A binder for this site on adenylyl-sulfate kinase from Sphingobacteriaceae has to handle mixed chemistry. Nonpolar side chains from helices, strands and loops lie alongside charged and polar groups, and the problem is to cover the former without leaving the latter stripped of water and short of partners. Everything said here about structures and outcomes comes from computational prediction, not measurement.

The target sequence is: MTGTQQQVNIGGTSVLGQNGMVVWLMGLSGAGKSTIARLLKQKLAEEGIFAISLDGDVMREGINKNLGFSDADRLENVRRVAEVANMLANNNVVAICSLITPLHEHQQMARETVNAPYFEVFVDCPIAVCEERDVKGLYQKARKNEIKGFTGISAPFKSPQHANLILHTAAEEPAESVALLYREIIQLIKP

The starting 64-residue minibinder is: DPSYPYKTLEEKAEAAKTPELFEAFLKVKGSRRGLPYDVMKQVAEMLMKEKGLTREQVVEIFKN

Backbone model:
């Protein structure tokens, strides 16, 4: 009855038996951030932990759809997600954020905005592998100059310098990556 | 402390009473962090739709 017990605990949010935190997944488009976030959320739910996923692509289709891909727009997108994540984490929710976060300035903004436990994850996948995966056809369009400022093609991605964990998704199965991440963060969530 | 958002059970129940009062609550919570209402609304809707939370439960999660 794991799911039922989890639902009961959620119903009494003021008595959640968990600490909040932010797990920030950064890396190239196609690196596996959304898959890892989904599977991590599933794993946490199986353990009775209340978590919510903040996905940069989903957020851009809603509240951030008027933001472009300039460095300033990317910075504001990061700031908004970090503020939401911080608010949730300070209310005992686990916030799983999945954003490219391409420049050190963007990475610093996320880290500095969160004043709750913050676990930075670099989802490290070589661009060649990301291009081969190219599920949405975005890399193909970027190579044809049909998308301007595409991270990894015509805009830079800077490897994070402060990652608490690096996931090598070209060589790891998604379940393996999630297991590594879960082991690192579970002590921060459970008292 | 500018903890303007509702803190007691009665105050939290008031914020959840009508859609209009809930909207006002979200606007106040968002403004403290430079977040537009549409951002707060989307997060509230995610909590309600994905986790089945009531407005009162969302208010409790945003209490801080």
């Amino acid at each position: 009855m794991t799911g039922t017990q989890q639902q009961v605990n959620i119903g009494g949010t003021s008595v959640l038996g968990q600490n909040g935190m932010v797990v920030w997944l950064m890396g190239l488009s196609g690196a596996g951030k959304s898959t890892i976030a989904r599977l991590l959320k599933q794993k946490l739910a199986e353990e009775g932990i209340f978590a919510i996923s903040l996905d940069g692509d989903v957020m851009r289709e809603g509240i951030n759809k008027n933001l472009g891909f300039s460095d300033a727009d990317r910075l504001e997108n990061v700031r908004r997600v970090a503020e939401v994540a911080n608010m949730l984490a300070n209310n005992n929710v686990v916030a799983i954020c999945s954003l490219i976060t391409p420049l050190h300035e963007h990475q610093q903004m996320a880290r500095e905005t969160v004043n709750a436990p913050y676990f930075e994850v670099f989802v490290d996948c070589p661009i060649a592998v990301c291009e081969e995966r190219d599920v949405k056809g975005l890399y193909q369009k970027a190579r044809k100059n049909e998308i301007k400022g595409f991270t990894g093609i015509s805009a830079p991605f800077k490897s994070p310098q402060h990652a608490n964990l690096i996931l090598h998704t070209a060589a790891e199965e998604p379940a393996e990556s999630v297991a590594l991440l879960y082991r690192e963060i579970i002590q921060l969530i459970k008292p | 402390d500018p903890s303007y958002p509702y803190k007691t059970l009665e105050e939290k129940a008031e914020a959840a009473k009508t859609p209009e009062l809930f909207e006002a609550f979200l606007k106040v919570k968002g403004s403290r962090r430079g977040l537009p209402y549409d951002v707060m609304k989307q997060v509230a809707e995610m909590l309600m739709k994905e986790k089945g939370l009531t407005r009162e439960q969302v208010v409790e999660i945003f209490k801080n």

In the starting model, binder helix 3 lies against target F50, I52, I63, V84 and M87. The preceding loop meets target R79, R80 and E83, and the binder's C-terminal end reaches target N91. Each design is made from, and compared with, the best one so far, which I call the template. Changes are always in the binder.

The first design changes L to Q at position 35 and L to Y at position 47, and the calculation strongly disfavors it. In the template, loop residue L35 rests on target R80 and E83, while L47 in helix 3 covers target F50 and I52. The variant has no reliable placement. Both changes add polar groups where leucine supplies nonpolar contact, and either could be responsible.

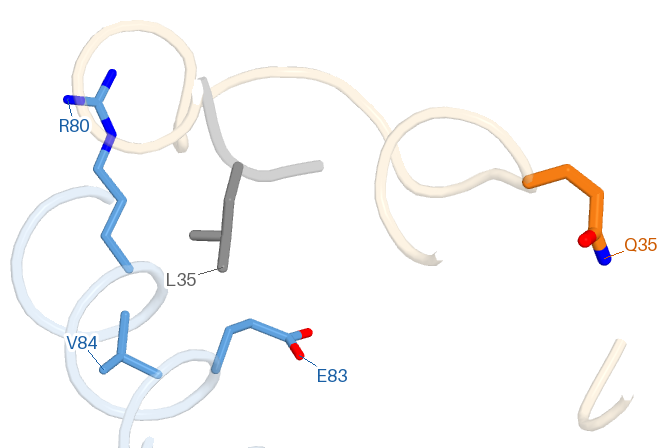
L to Q at position 35, laid onto the earlier pose by target R80, E83 and V84, with the old side chain gray, the new one orange and target residues blue. Dashes in these pictures mark polar contacts in a single prediction; some don't hold up in repeat predictions, and the text doesn't count them.

Changing L to F at position 47 alone is also strongly disfavored. The leucine's fit against target F50 and I52 gives way to a complex that cannot be modelled with confidence. Phenylalanine is still hydrophobic, so the likely problem is the size or shape of its rigid ring.

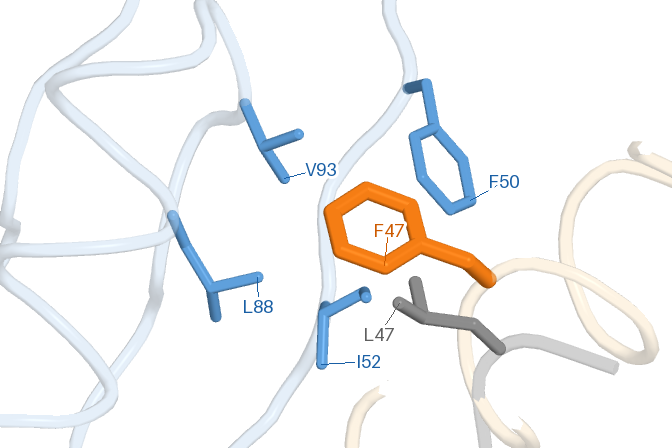
L to F at position 47, with target F50, I52, L88 and V93.

With S to E at position 31 and N to Q at position 64, the calculation shows no real preference, and the template stays. Position 31 in helix 2 has no consistent target partner either way. The terminal N64 hydrogen-bonds to target N91 and the N90 backbone, whereas glutamine only grazes N90, which suggests those bonds are dispensable.

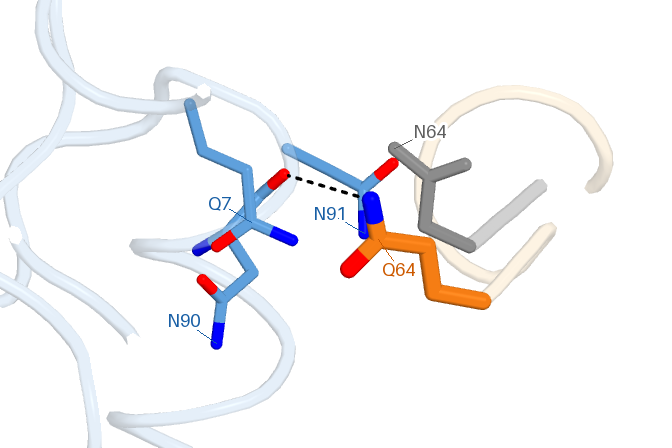
N to Q at position 64, with target Q7, N90 and N91.

Changing M to L at position 40 is favored, and this design becomes the template. The helix 3 methionine lies against target M87, which leucine hardly reaches. Binder R33 also loses its packing on M87, and binder Q42 its hydrogen bond to the target I63 backbone. These losses do not explain the gain, though a less flexible side chain might steady the helix.

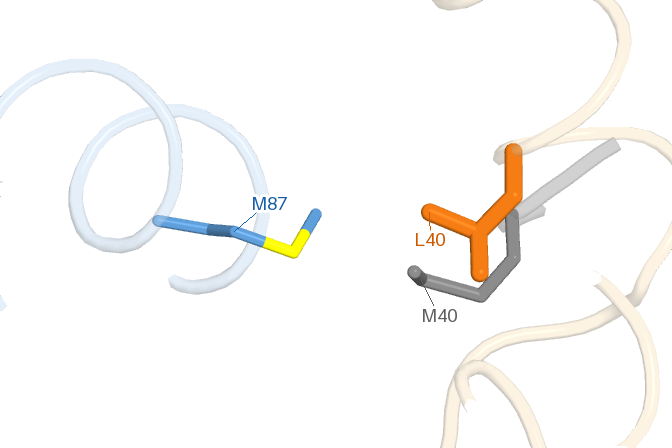
M to L at position 40, with target M87.

The next design combines R to E at position 33 with I to W at position 61 and is heavily disfavored. R33 in helix 2 skims target R79, E83 and N86. I61 in helix 4 nestles against target V15, N91 and V93, its backbone hydrogen-bonding to N91. No dependable pose remains. Tryptophan may be too large, or glutamate may be repelled by target E83.

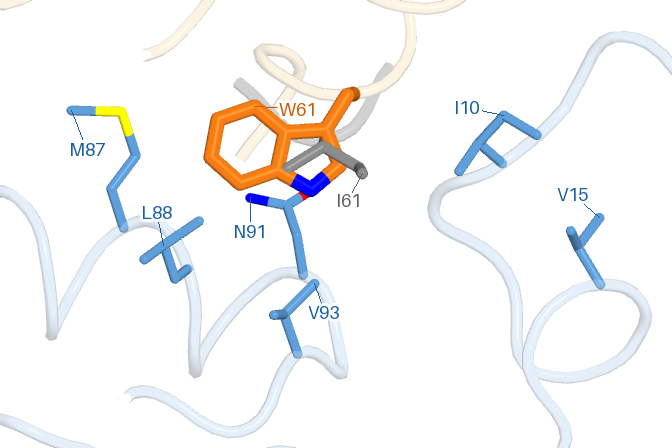
I to W at position 61, with target I10, V15, M87, L88, N91 and V93.

Changing P to E at position 36 and D to K at position 38 is disfavored by a wide margin. The loop proline sits on target R80, but glutamate lands on target M87 as the binder shifts. Position 38 in helix 3 makes no lasting contact in either form. Despite new packing along helix 3, binder G34 loses its backbone hydrogen bond to target R79, L35 leaves target E83, and V43 leaves target V84. Proline may help hold the loop in register.

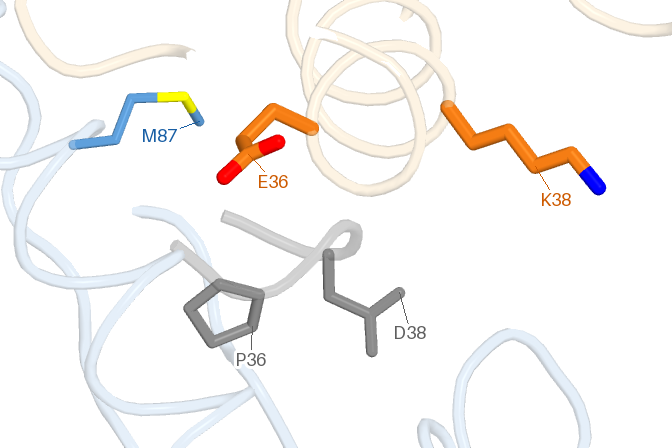
P to E at position 36 and D to K at position 38, with the old binder laid onto the new pose by target M87.

For Q to L at position 42 with E to D at position 56, the computed result is much worse. Q42 in helix 3 hydrogen-bonds to the target V58 backbone; leucine cannot, and leans on target I63 instead. Binder E50 also comes off target F50. Position 56 in helix 4 has no stable contact before or after, but aspartate is a poorer helix former, so either change could matter.

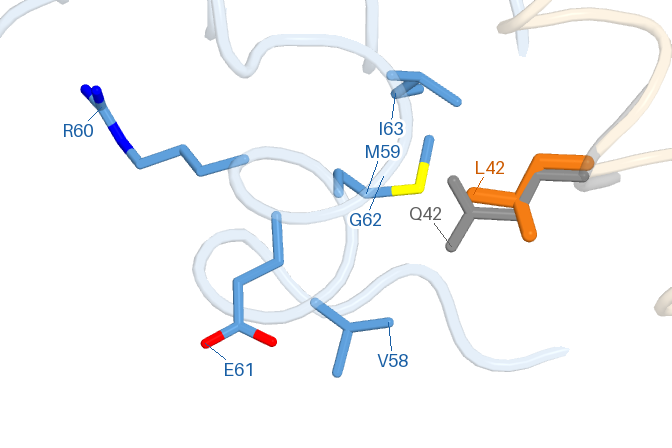
Q to L at position 42, with target V58 through I63.

Pairing M to Q at position 46 with I to L at position 61 is strongly disfavored. In helix 3, glutamine keeps methionine's contact with target I52 and adds F50, putting an amide on a nonpolar surface. L61 still touches target N91, but loses the backbone hydrogen bond and trades target V15 and V93 for L16. Binder L47 slips off target L88. Both polarity and altered branching are plausible costs.

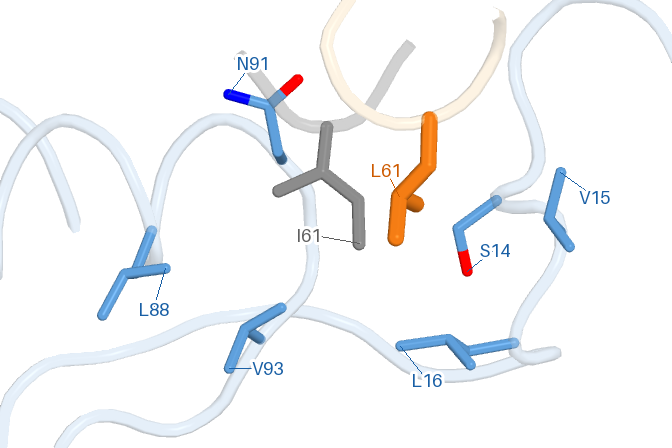
I to L at position 61, with target S14, V15, L16, L88, N91 and V93.

Next come L to Y at position 35 and E to D at position 60, which the calculation sharply disfavors. L35 fits against target R80, E83 and V84, and E60 in helix 4 against target V15, but the variant finds no convincing pose. The ring could crowd the loop's seat, or the shorter aspartate could weaken helix 4.

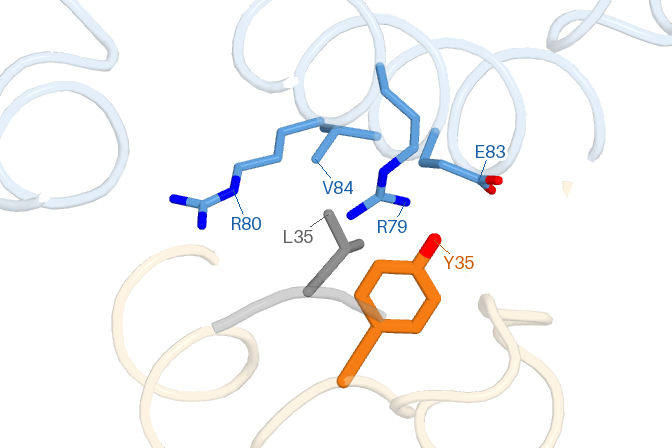
L to Y at position 35, laid onto the earlier pose by target R79, R80, E83 and V84.

A design with I to S at position 61 and F to I at position 62 is likewise heavily disfavored. These helix 4 neighbors cover target V15, N91 and V93, and target M87, respectively. With both made smaller, the binder's placement becomes uncertain, probably because too much nonpolar bulk is gone.

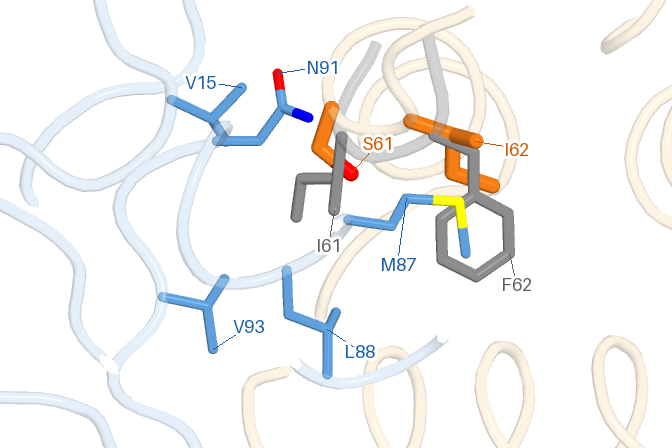
I to S at position 61 and F to I at position 62, laid onto the earlier pose by target V15, M87, L88, N91 and V93.

Changing A to I at position 13 and E to V at position 60 is favored, so both join L40 in the template. In helix 1, alanine has no regular target contact, while isoleucine reaches target I10. Position 60 goes from resting on target V15 to brushing T13 and N91. The new hydrophobic contact is an appealing explanation, but removing the glutamate's charge could also contribute.

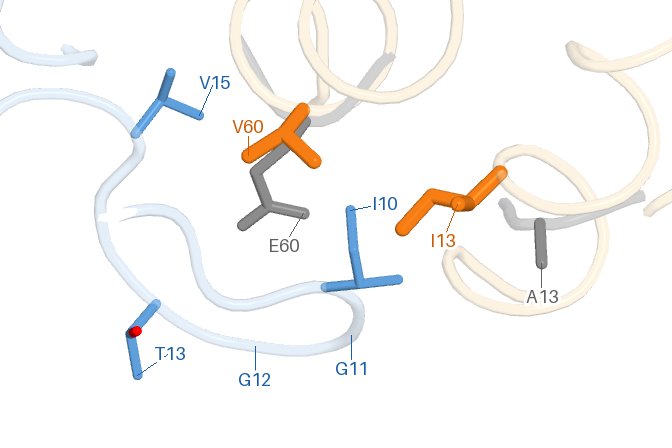
A to I at position 13 and E to V at position 60, with target I10, G11, G12, T13 and V15.

On its own, Q to E at position 57 is neither favored nor disfavored, and it is not kept. This helix 4 residue goes from having no persistent partner to touching target V15. A charged side chain presumably gains little from meeting a valine.

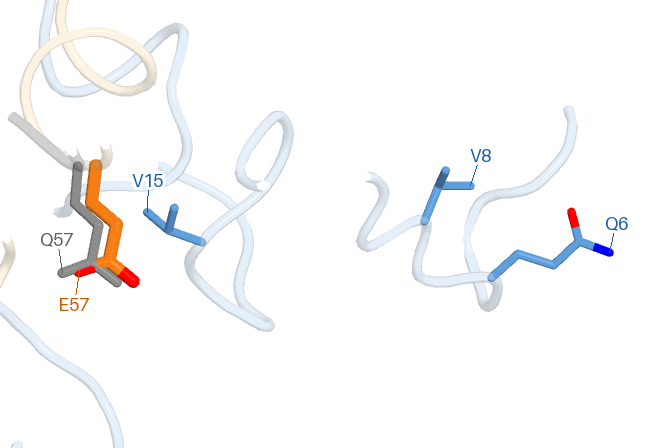
Q to E at position 57, with target Q6, V8 and V15.

Combining P to D at position 36 with Q to Y at position 42 is strongly disfavored. Aspartate gives up proline's contact with target R80, and tyrosine exchanges hydrogen bonds to the target D57 and V58 backbone for packing on I63. The binder moves, gaining some contacts but pulling L35 off target V84, and V43 and L47 off target L88. Uncovering that hydrophobic surface may be the cost, whichever change causes it.

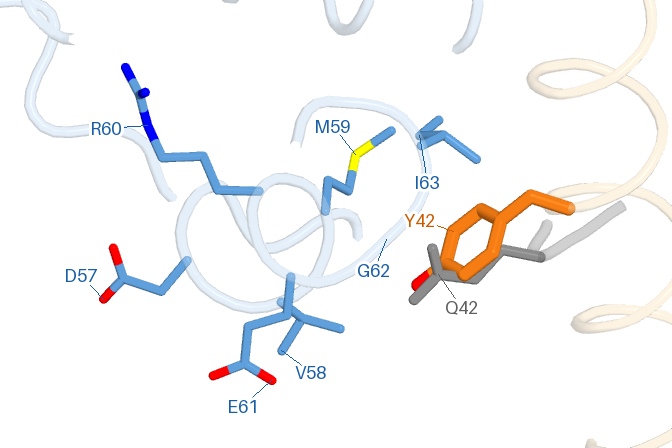
Q to Y at position 42, with target D57 through I63.

With K to Y at position 29 and L to Y at position 40, the design is again greatly disfavored. K29 in helix 2 lies on target M87, which Y29 scarcely touches, while position 40 goes from a glancing contact with M87 to a full one. The pose shifts, binder R33 and G34 lose their backbone hydrogen bonds to target R79, and L35 leaves target V84. The added bulk may lever the loop away.

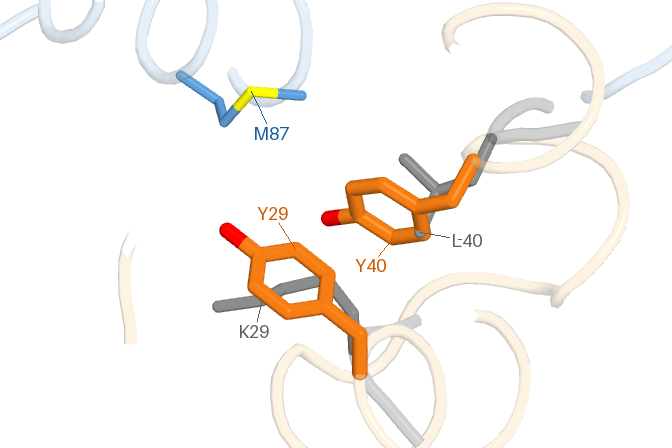
K to Y at position 29 and L to Y at position 40, with target M87.

Changing V to I at position 43 adds only a methylene group, and the calculation strongly disfavors it. This helix 3 valine sits against target V84 and L88, whereas isoleucine keeps only V84. The binder shifts, bringing V39 and Q42 onto target I63, while L47 loses target L88 and Q42 its bond to the target V58 backbone. I infer that there is no spare room here.

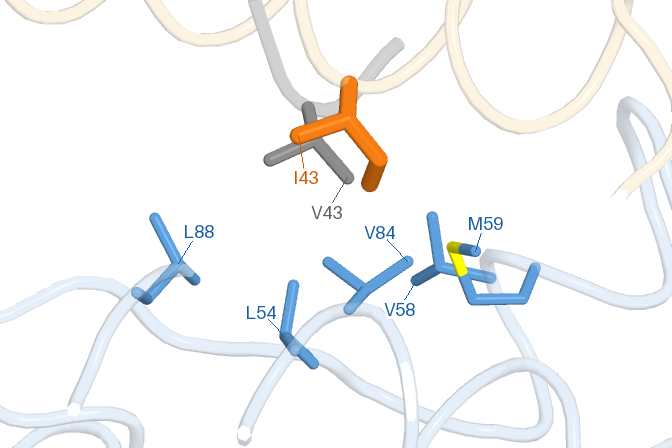
V to I at position 43, with target L54, V58, M59, V84 and L88.

Changing V to L at position 39 and Q to E at position 42, both in helix 3, is favored, and both are kept. Valine touches target G62, while the longer leucine reaches target M59, I63, R80 and V84. Glutamate loses glutamine's hydrogen bonds to the target backbone and only skims V58 and I63, and binder L35 loses target V84. Better filling by leucine may outweigh these losses, though neither change is tested alone.

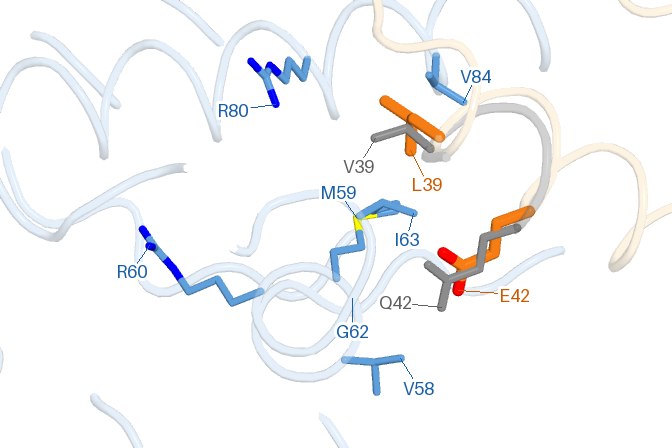
V to L at position 39 and Q to E at position 42, with target V58, M59, R60, G62, I63, R80 and V84.

That design is the best overall, strongly favored over the start and with a confidently predicted interface. It carries I13, L39, L40, E42 and V60, and its sequence is: DPSYPYKTLEEKIEAAKTPELFEAFLKVKGSRRGLPYDLLKEVAEMLMKEKGLTREQVVVIFKN

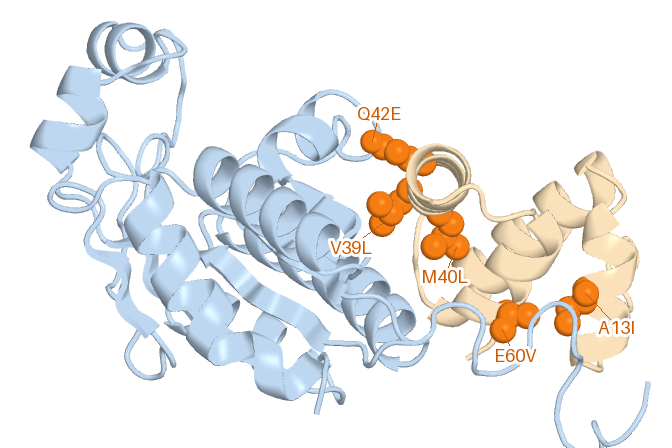
The final complex, with the target pale blue, the binder pale orange and side chains that differ from the start as orange spheres.

For this target, the predictions favor a closely sized aliphatic face on binder helix 3: L39 against target M59, I63 and V84, a small V43 against V84 and L88, and L47 against F50, I52 and L88. Beside it, leucine is preferred to methionine at position 40, and binder E50 forms a salt bridge with target K41. The favored models also keep binder L35 and P36 on target R80, with the backbone of R33 and G34 bonded to target R79. In helix 4 they keep the branched I61 on target V15, N91 and V93 and the aromatic F62 on target M87. Nonpolar residues at binder positions 13 and 60 are favored as a pair, while 31, 57 and 64 tolerate the polar changes tried.

The clearest things to avoid are extra bulk at position 43 and an aromatic ring at 47. Paired changes also argue, less directly, against replacing binder L35, P36 or I61, or putting tyrosine at 40 or 42. Several disfavored designs gain contacts while sliding off others, so judge a new contact by whether the rest of the modelled interface stays seated.